# Mutating a nanobody against a LytR C-terminal domain

The target is a LytR C-terminal domain-containing protein from Rhodococcus.

Target sequence: STSSLTGLAPASAAPVRVFNNSEVAGLAAQTASLLEDDGFTISETGNYSDGLIATTSVFYGTGRGEQETAEAVAAALGVTAQPRFAGIADSSPGVIVIVTSQ

Starting nanobody (both chains are numbered sequentially): QVQLVESGGGSVQAGGSLRLSCAASGSISSLYAKAWFRQAPGKGREGVAVIGLGKAYADAVKGRFTISQDNAKNTLYLQMNSLKPEDTAMYYCAAARRGNLLKILSDPDLMDYWGQGTQVTVSS

Predicted starting complex, target first:
Amino acid sequence: STSSLTGLAPASAAPVRVFNNSEVAGLAAQTASLLEDDGFTISETGNYSDGLIATTSVFYGTGRGEQETAEAVAAALGVTAQPRFAGIADSSPGVIVIVTSQ
Amino acid sequence: QVQLVESGGGSVQAGGSLRLSCAASGSISSLYAKAWFRQAPGKGREGVAVIGLGKAYADAVKGRFTISQDNAKNTLYLQMNSLKPEDTAMYYCAAARRGNLLKILSDPDLMDYWGQGTQVTVSS
Repeated sequence: STSSLTGLAPASAAPVRVFNNSEVAGLAAQTASLLEDDGFTISETGNYSDGLIATTSVFYGTGRGEQETAEAVAAALGVTAQPRFAGIADSSPGVIVIVTSQ
Repeated sequence: QVQLVESGGGSVQAGGSLRLSCAASGSISSLYAKAWFRQAPGKGREGVAVIGLGKAYADAVKGRFTISQDNAKNTLYLQMNSLKPEDTAMYYCAAARRGNLLKILSDPDLMDYWGQGTQVTVSS
């Protein structure tokens, strides 16, 4: 879509939730702020502590607009978008970003 | 105040490889995005590669160039493989406090700091 070519939020963007999986204080909040500059709505920031994610990753569920939104977020951050894994499959609707310092 | 100093440029035959380095005087990890730009004679500066939380590349260099950084050495790198005469340009290291990586590749005005450049010349 056009959003994945520019990294800007699409017209019907799903909300985005950002979680820190690193030792860098404030990384989720900093990332959320960067995404807000591109028009995304950040519905939650927090920590992800149920394991280590190797690289910053963007996850989408089956909700409306989630895949398109995730692809745009991934483009803005220079990463890839992929379906939710089992550990987060039942998490609240929206695009999930898990940030690392790697 | 951050200073950026490039090295590793030179002349090489088409198909060859070079690795550019960019030494930073301040902590490179405190800058959100680090990038390489290039400028051929008579042209504007164009984005080549950028690294932040992830990476992005200009289409012309995808699969041939790799951006990386070593925070312990405070150094940014550009590995350039399969070089073509069209890659001939002055290469600049740059950094920005903020920005979407795709916007950074397309807009050198988003950069906060610039190096002096290192020349890369690829002969056929």

All structures and binding outcomes here are computed, not measured.

## Step 1: Y32V

Q: The binder's Tyr32, in CDR1, rests against target Leu34. What happens with valine there?

A: Computed binding goes down sharply, with no reliable pose. Valine is probably too short to replace the ring at this helix. The starting design remains the current lead.

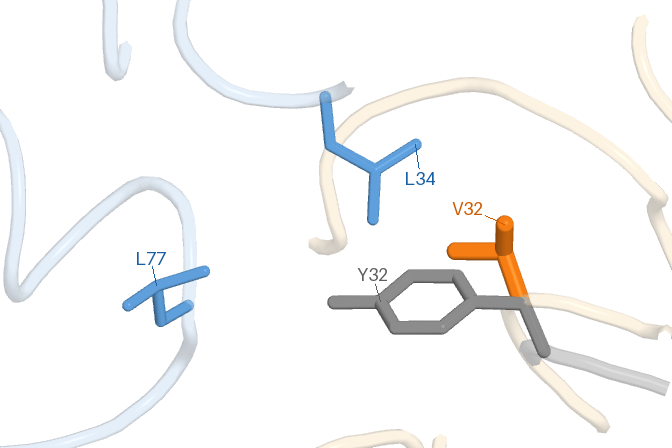
Y32V near target Leu34 and Leu77, with the old side chain gray, the new one orange and the target's residues blue. The close-ups each come from a single predicted structure, whose polar contacts are dashed; the text goes by what most predictions agree on, which may be fewer bonds.

## Step 2: L53S/L101K/L102V

Q: Binder Leu53 (CDR2) contacts target Thr31. In CDR3, Leu101 touches target Leu77 and forms a backbone hydrogen bond with Ala76, while Leu102 meets target Thr6 and Ala75. How does replacing all three fare?

A: The variant comes out far behind in the prediction and is dropped. It has no dependable pose, plausibly because so much hydrophobic surface disappears at once.

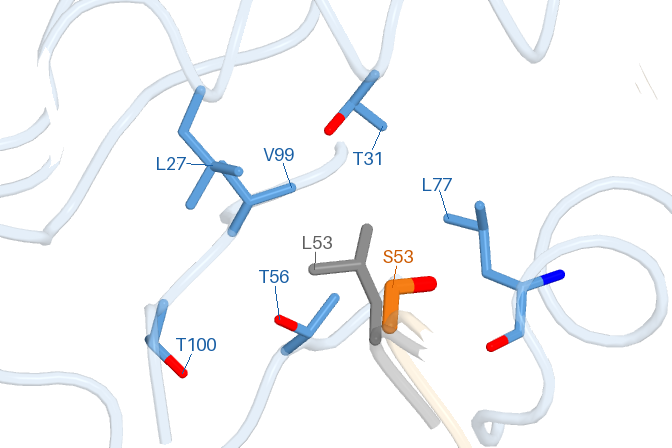
L53S, overlaid on the current lead's pose, near target Thr31, Thr56 and Val99.

## Step 3: A56V/N100T/D107N

Q: Binder Asn100 (CDR3) lies against target Asp38 and Ala76, hydrogen-bonding to Asp38 and the backbone of Thr6 and Gly7. Binder Ala56 and Asp107 make no lasting contact. What do these mutations do?

A: They are predicted to boost binding, giving a new lead. The pose shifts. Thr100 gives up the bonds to Thr6 and Gly7, keeps Asp38 and Ala76, and adds Leu34. Val56 grazes target Ala75 and Gly78, while Asn107 stays clear. Binder Leu102 trades Thr6 for packing and a backbone bond with Ala76, Tyr32 gains target Gln30, and Arg98 loses its bond to the backbone of target Ser33. Threonine's methyl and hydroxyl may suit this partly nonpolar site, but no mutation is isolated.

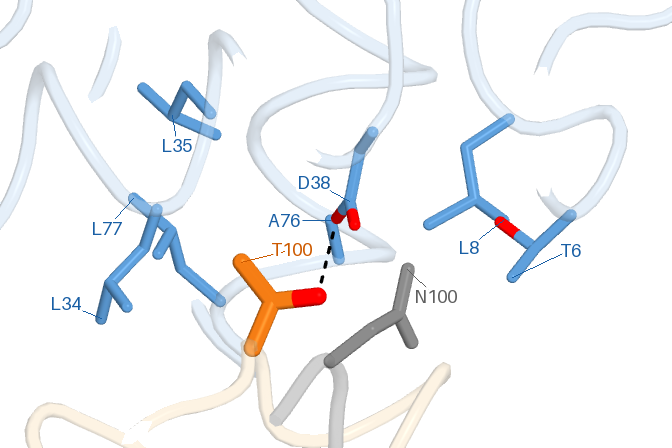
N100T among target Leu34, Asp38 and Ala76.

## Step 4: Y32R/A96G/T100D/M111F

Q: Binder Tyr32 touches target Gln30 and Leu34, and Thr100 contacts Leu34, Ala76 and Asp38. Binder Ala96 and Met111 have no steady partner. What follows from changing all four?

A: The result is a much poorer predicted binder, without a credible pose, and is discarded. Asp100 might repel target Asp38, though the other mutations could also be responsible.

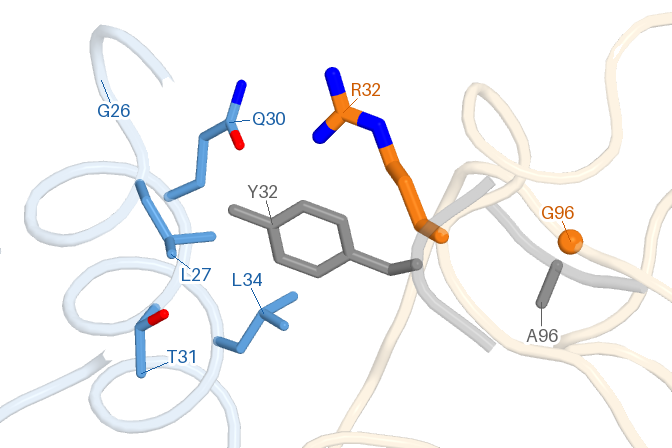
Y32R and A96G, overlaid on the current lead's pose, near target Gln30, Thr31 and Leu34.

## Step 5: K103R

Q: Binder Lys103 (CDR3) touches target Thr6 and forms a salt bridge with Asp38. Does arginine differ?

A: Computed binding is about level, so lysine stays. Arg103 keeps the bridge and exchanges the Thr6 contact for a hydrogen bond to the backbone of target Asp37. The shared positive charge seems to be what matters.

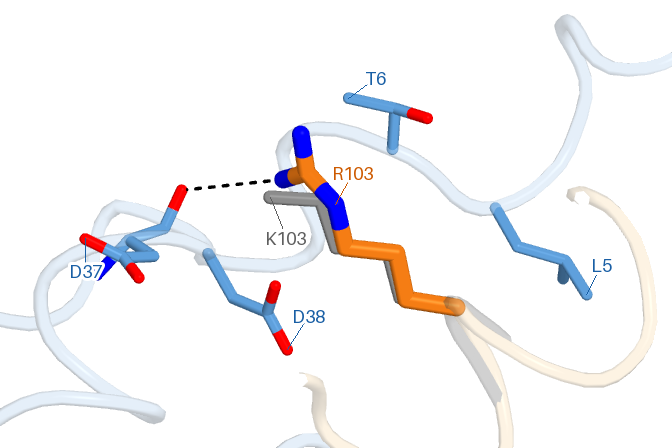
K103R beside target Thr6, Asp37 and Asp38.

## Step 6: L101F

Q: Binder Leu101 lies against target Leu77, its backbone bonded to Ala76. What does phenylalanine do here?

A: It is predicted to diminish binding greatly and is rejected. No trustworthy pose emerges, perhaps because the ring is too bulky where the two backbones approach.

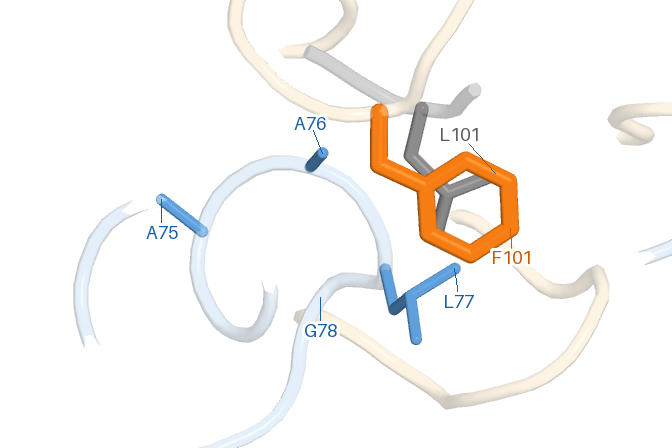
L101F beside target Ala76, Leu77 and Gly78.

## Step 7: T100I

Q: Binder Thr100 sits among target Leu34, Ala76 and Asp38, hydrogen-bonding to the last. How does nonpolar isoleucine compare?

A: It comes out ahead in the prediction and becomes the current lead. Ile100 retains Leu34 and Ala76 but loses Asp38. Elsewhere, binder Leu53 reaches target Val99, Arg97 gains a hydrogen bond involving backbone with target Gln30, and Lys103 settles against Asp38. Better hydrophobic packing may outweigh the lost bond.

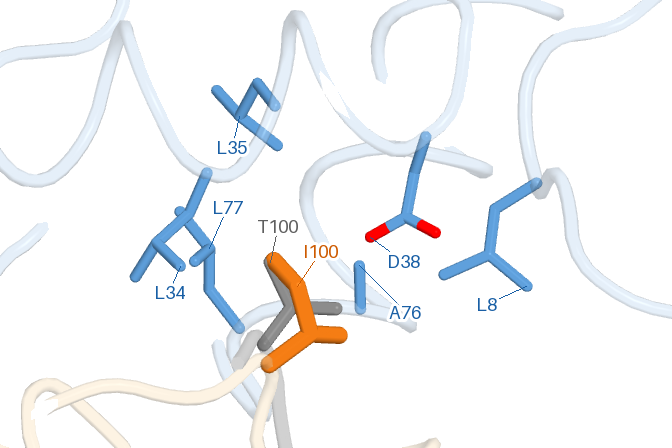
T100I among target Leu34, Asp38 and Ala76.

## Step 8: K103R

Q: Binder Lys103 now rests against target Asp38 as well as forming the salt bridge. What does arginine do in this setting?

A: Predicted binding holds steady, and the current lead stands. Arg103 keeps the bridge, touches target Leu8 and bonds to the backbone of Thr6, while binder Leu102 loses target Ala75. Either cation appears adequate.

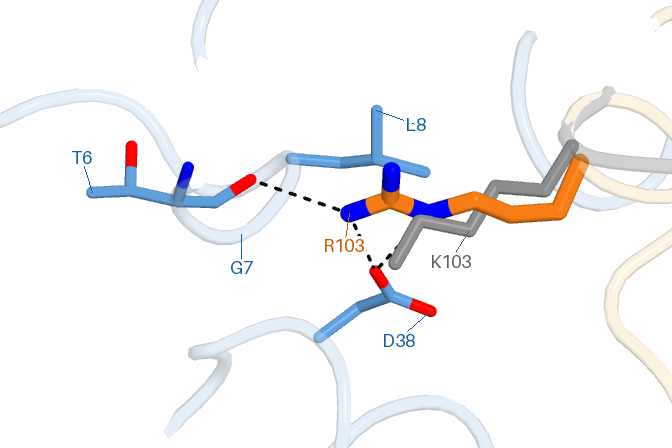
K103R near target Thr6, Leu8 and Asp38.

## Step 9: S29Y/Y32W/G54D/R98H

Q: Binder Ser29 brushes target Gln102, and Tyr32 contacts Leu27, Gln30 and Leu34 while hydrogen-bonding to Thr31. Binder Gly54 shares a backbone bond with target Leu77. Binder Arg98 bonds to Ser33, touches Leu34 and pairs with Asp37. What if all four change?

A: This is expected to be a far weaker binder, with no convincing pose, and is set aside. Histidine probably cannot sustain the Asp37 salt bridge, and tryptophan may crowd the helix.

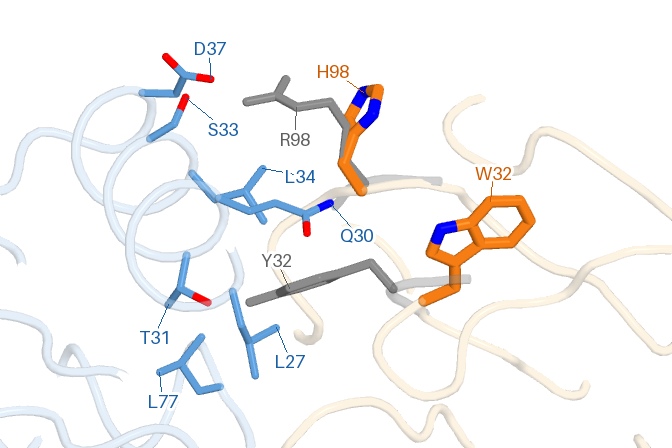
Y32W and R98H, overlaid on the current lead's pose, near target Thr31, Leu34 and Asp37.

## Step 10: S29T/K34L/G54Y/R98Q

Q: Binder Ser29 skims target Gln102, and binder Lys34 hydrogen-bonds to it. Gly54 bonds to target Leu77, and Arg98 engages Ser33, Leu34 and Asp37. How does this set perform?

A: Computed binding goes down steeply, leaving the current lead in place. The pose is unresolved. Losing two positive charges against an acidic target may hurt, as may a ring replacing glycine.

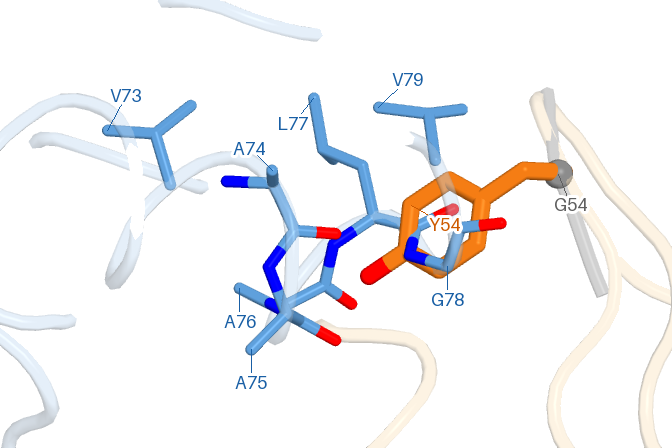
G54Y, overlaid on the current lead's pose, near target Leu77, Gly78 and Val79.

## Step 11: K55T

Q: Binder Lys55 (CDR2) forms a backbone hydrogen bond with target Gly78. Does its side chain matter?

A: The prediction is essentially unchanged, and lysine is retained. Thr55 makes the same bond, suggesting that this position works through its main chain.

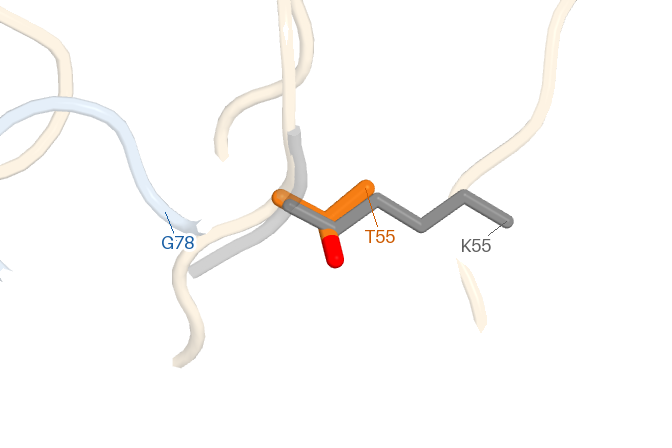
K55T beside target Gly78.

## Step 12: L101V

Q: Binder Leu101 still touches target Leu77 and bonds to Ala76. What does the smaller valine do?

A: The two tie in the prediction, so leucine stays. Val101 keeps the Leu77 contact, although the backbone bond drops out. A compact aliphatic side chain seems sufficient.

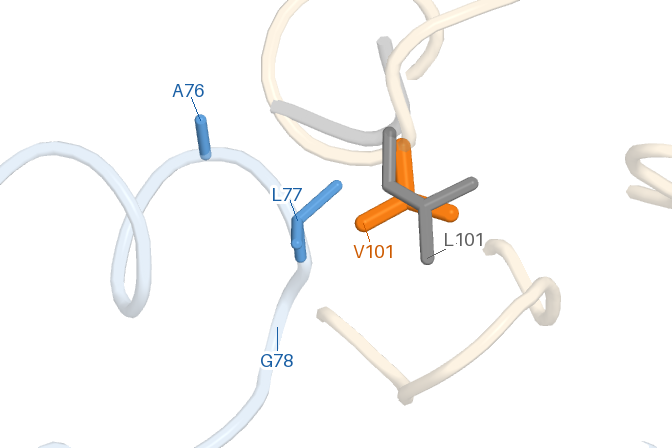
L101V beside target Ala76 and Leu77.

## Step 13: G52H/R98Y/I100L

Q: Binder Gly52 (CDR2) lightly touches target Gln102, Arg98 engages Ser33, Leu34 and Asp37, and Ile100 lies against Leu34 and Ala76. What comes of replacing them?

A: The variant falls far behind in the prediction and is not kept. It has no reliable pose. Tyrosine cannot form Arg98's salt bridge, which may contribute, but leucine at 100 cannot be judged separately.

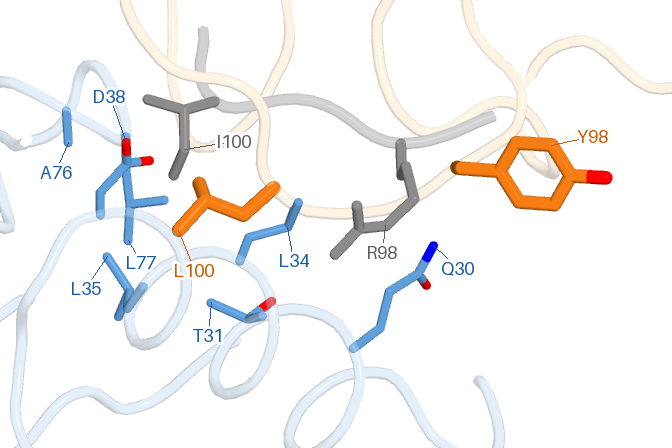
I100L and R98Y, overlaid on the current lead's pose, near target Leu34, Asp38 and Ala76.

## Step 14: G52V/G54Y/I100V

Q: Binder Gly52 grazes target Gln102, Gly54 bonds to Leu77, and Ile100 meets Leu34 and Ala76. What happens when both glycines grow and the isoleucine shrinks?

A: Computed binding goes down heavily, the pose is uncertain, and the current lead remains. The glycines may permit a loop shape or close approach that larger residues prevent, though neither is changed alone.

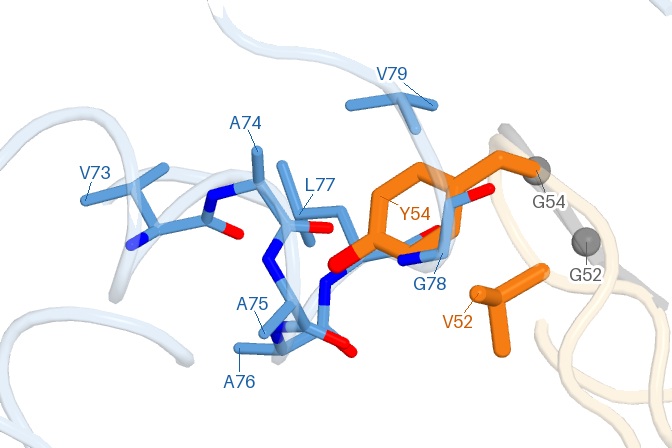
G54Y and G52V, overlaid on the current lead's pose, near target Leu77, Gly78 and Val79.

## Step 15: Y32E/L53W/K55G/G99L

Q: Binder Tyr32 contacts target Leu27, Gln30, Thr31 and Leu34, while Leu53 nestles among Leu27, Thr31, Thr56 and Val99. Binder Lys55 bonds to target Gly78, and Gly99 brushes Leu34. How do these mutations fare?

A: They give a much poorer predicted binder, lacking a dependable pose, and are dropped. Tryptophan may overfill Leu53's site, and glutamate would bring charge beside target leucines.

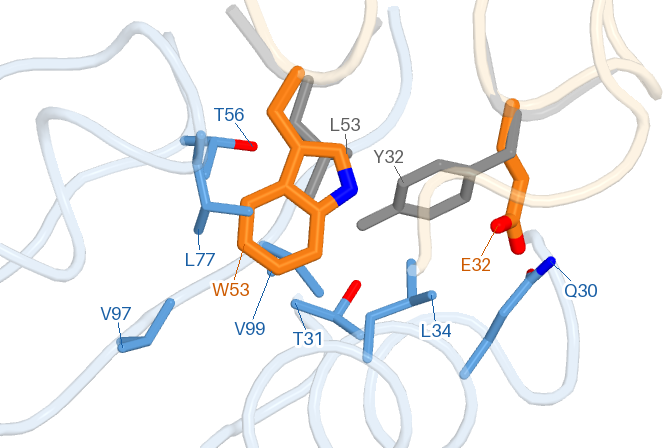
L53W and Y32E, overlaid on the current lead's pose, near target Thr31, Leu34, Thr56 and Val99.

## Step 16: I100T/L101V/K103R/S106R

Q: Binder Ile100 touches target Leu34 and Ala76, Leu101 engages Ala76 and Leu77, and Lys103 pairs with Asp38. Binder Ser106 has no steady contact. What do these CDR3 mutations do together?

A: The variant is expected to be a stronger binder and becomes the current lead. Thr100 contacts Leu34, Ala76, Leu77 and Asp38, restoring the hydrogen bond to Asp38. Val101 preserves leucine's interactions, Arg103 keeps the salt bridge and bonds to Asp37's backbone, and Arg106 grazes target Leu8. Binder Leu31 gains target Val24 and Gln30, while Tyr32 loses Gln30, Thr31 and Leu34.

Alone, L101V and K103R are neutral, and threonine trails isoleucine in step 7. The gain may therefore come from S106R or from the combination; the contacts do not settle which.

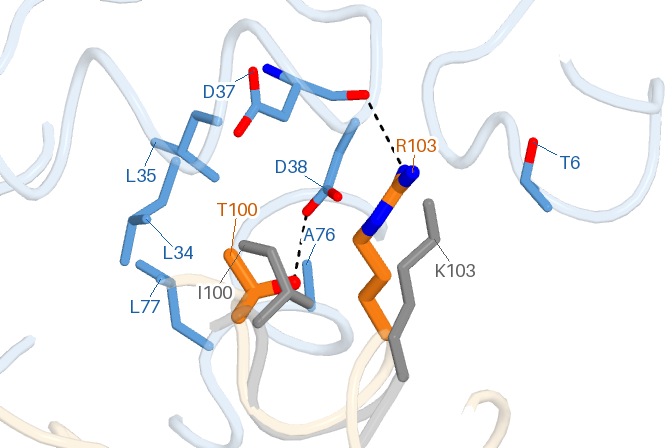
I100T and K103R near target Leu34, Asp37, Asp38 and Ala76.

## What this target wants

The best design overall comes from step 16. It carries A56V/N100T/L101V/K103R/S106R/D107N and is a far better predicted binder than the start.

Final sequence: QVQLVESGGGSVQAGGSLRLSCAASGSISSLYAKAWFRQAPGKGREGVAVIGLGKVYADAVKGRFTISQDNAKNTLYLQMNSLKPEDTAMYYCAAARRGTVLRILRNPDLMDYWGQGTQVTVSS

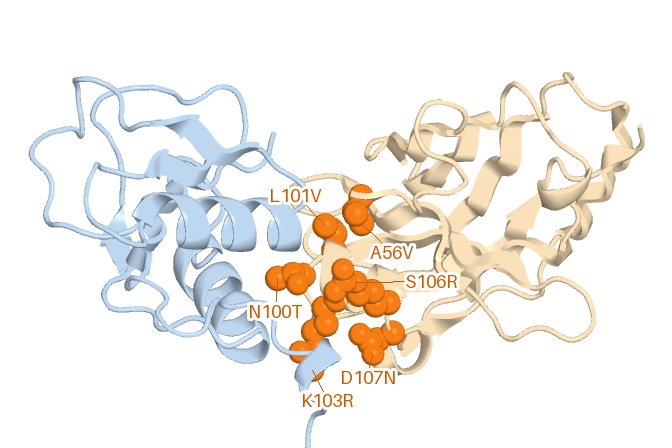
The final complex, with the target pale blue, the binder pale orange and side chains that differ from the start as orange spheres.

The predictions favor a CDR3 that covers target Leu34, Ala76 and Leu77 while pairing with Asp38. That means threonine or isoleucine at binder position 100, depending on its neighbors, leucine or valine at 101, and lysine or arginine at 103. Leu102 adds packing against target Leu8, Ala75 and Ala76. In CDR2, Leu53 covers target Thr31 and Thr56, while Gly54 and position 55, which accepts lysine or threonine, make backbone bonds to Leu77 and Gly78. In CDR1, Leu31 meets target Val24 and Gln30.

The clearest things to avoid are phenylalanine at 101 and valine at 32, even though Tyr32's contacts fade in the final model. The predictions also favor keeping Gly52, Leu53, Gly54 and Arg98 and avoiding aspartate at 100, but that evidence comes only from combined mutations.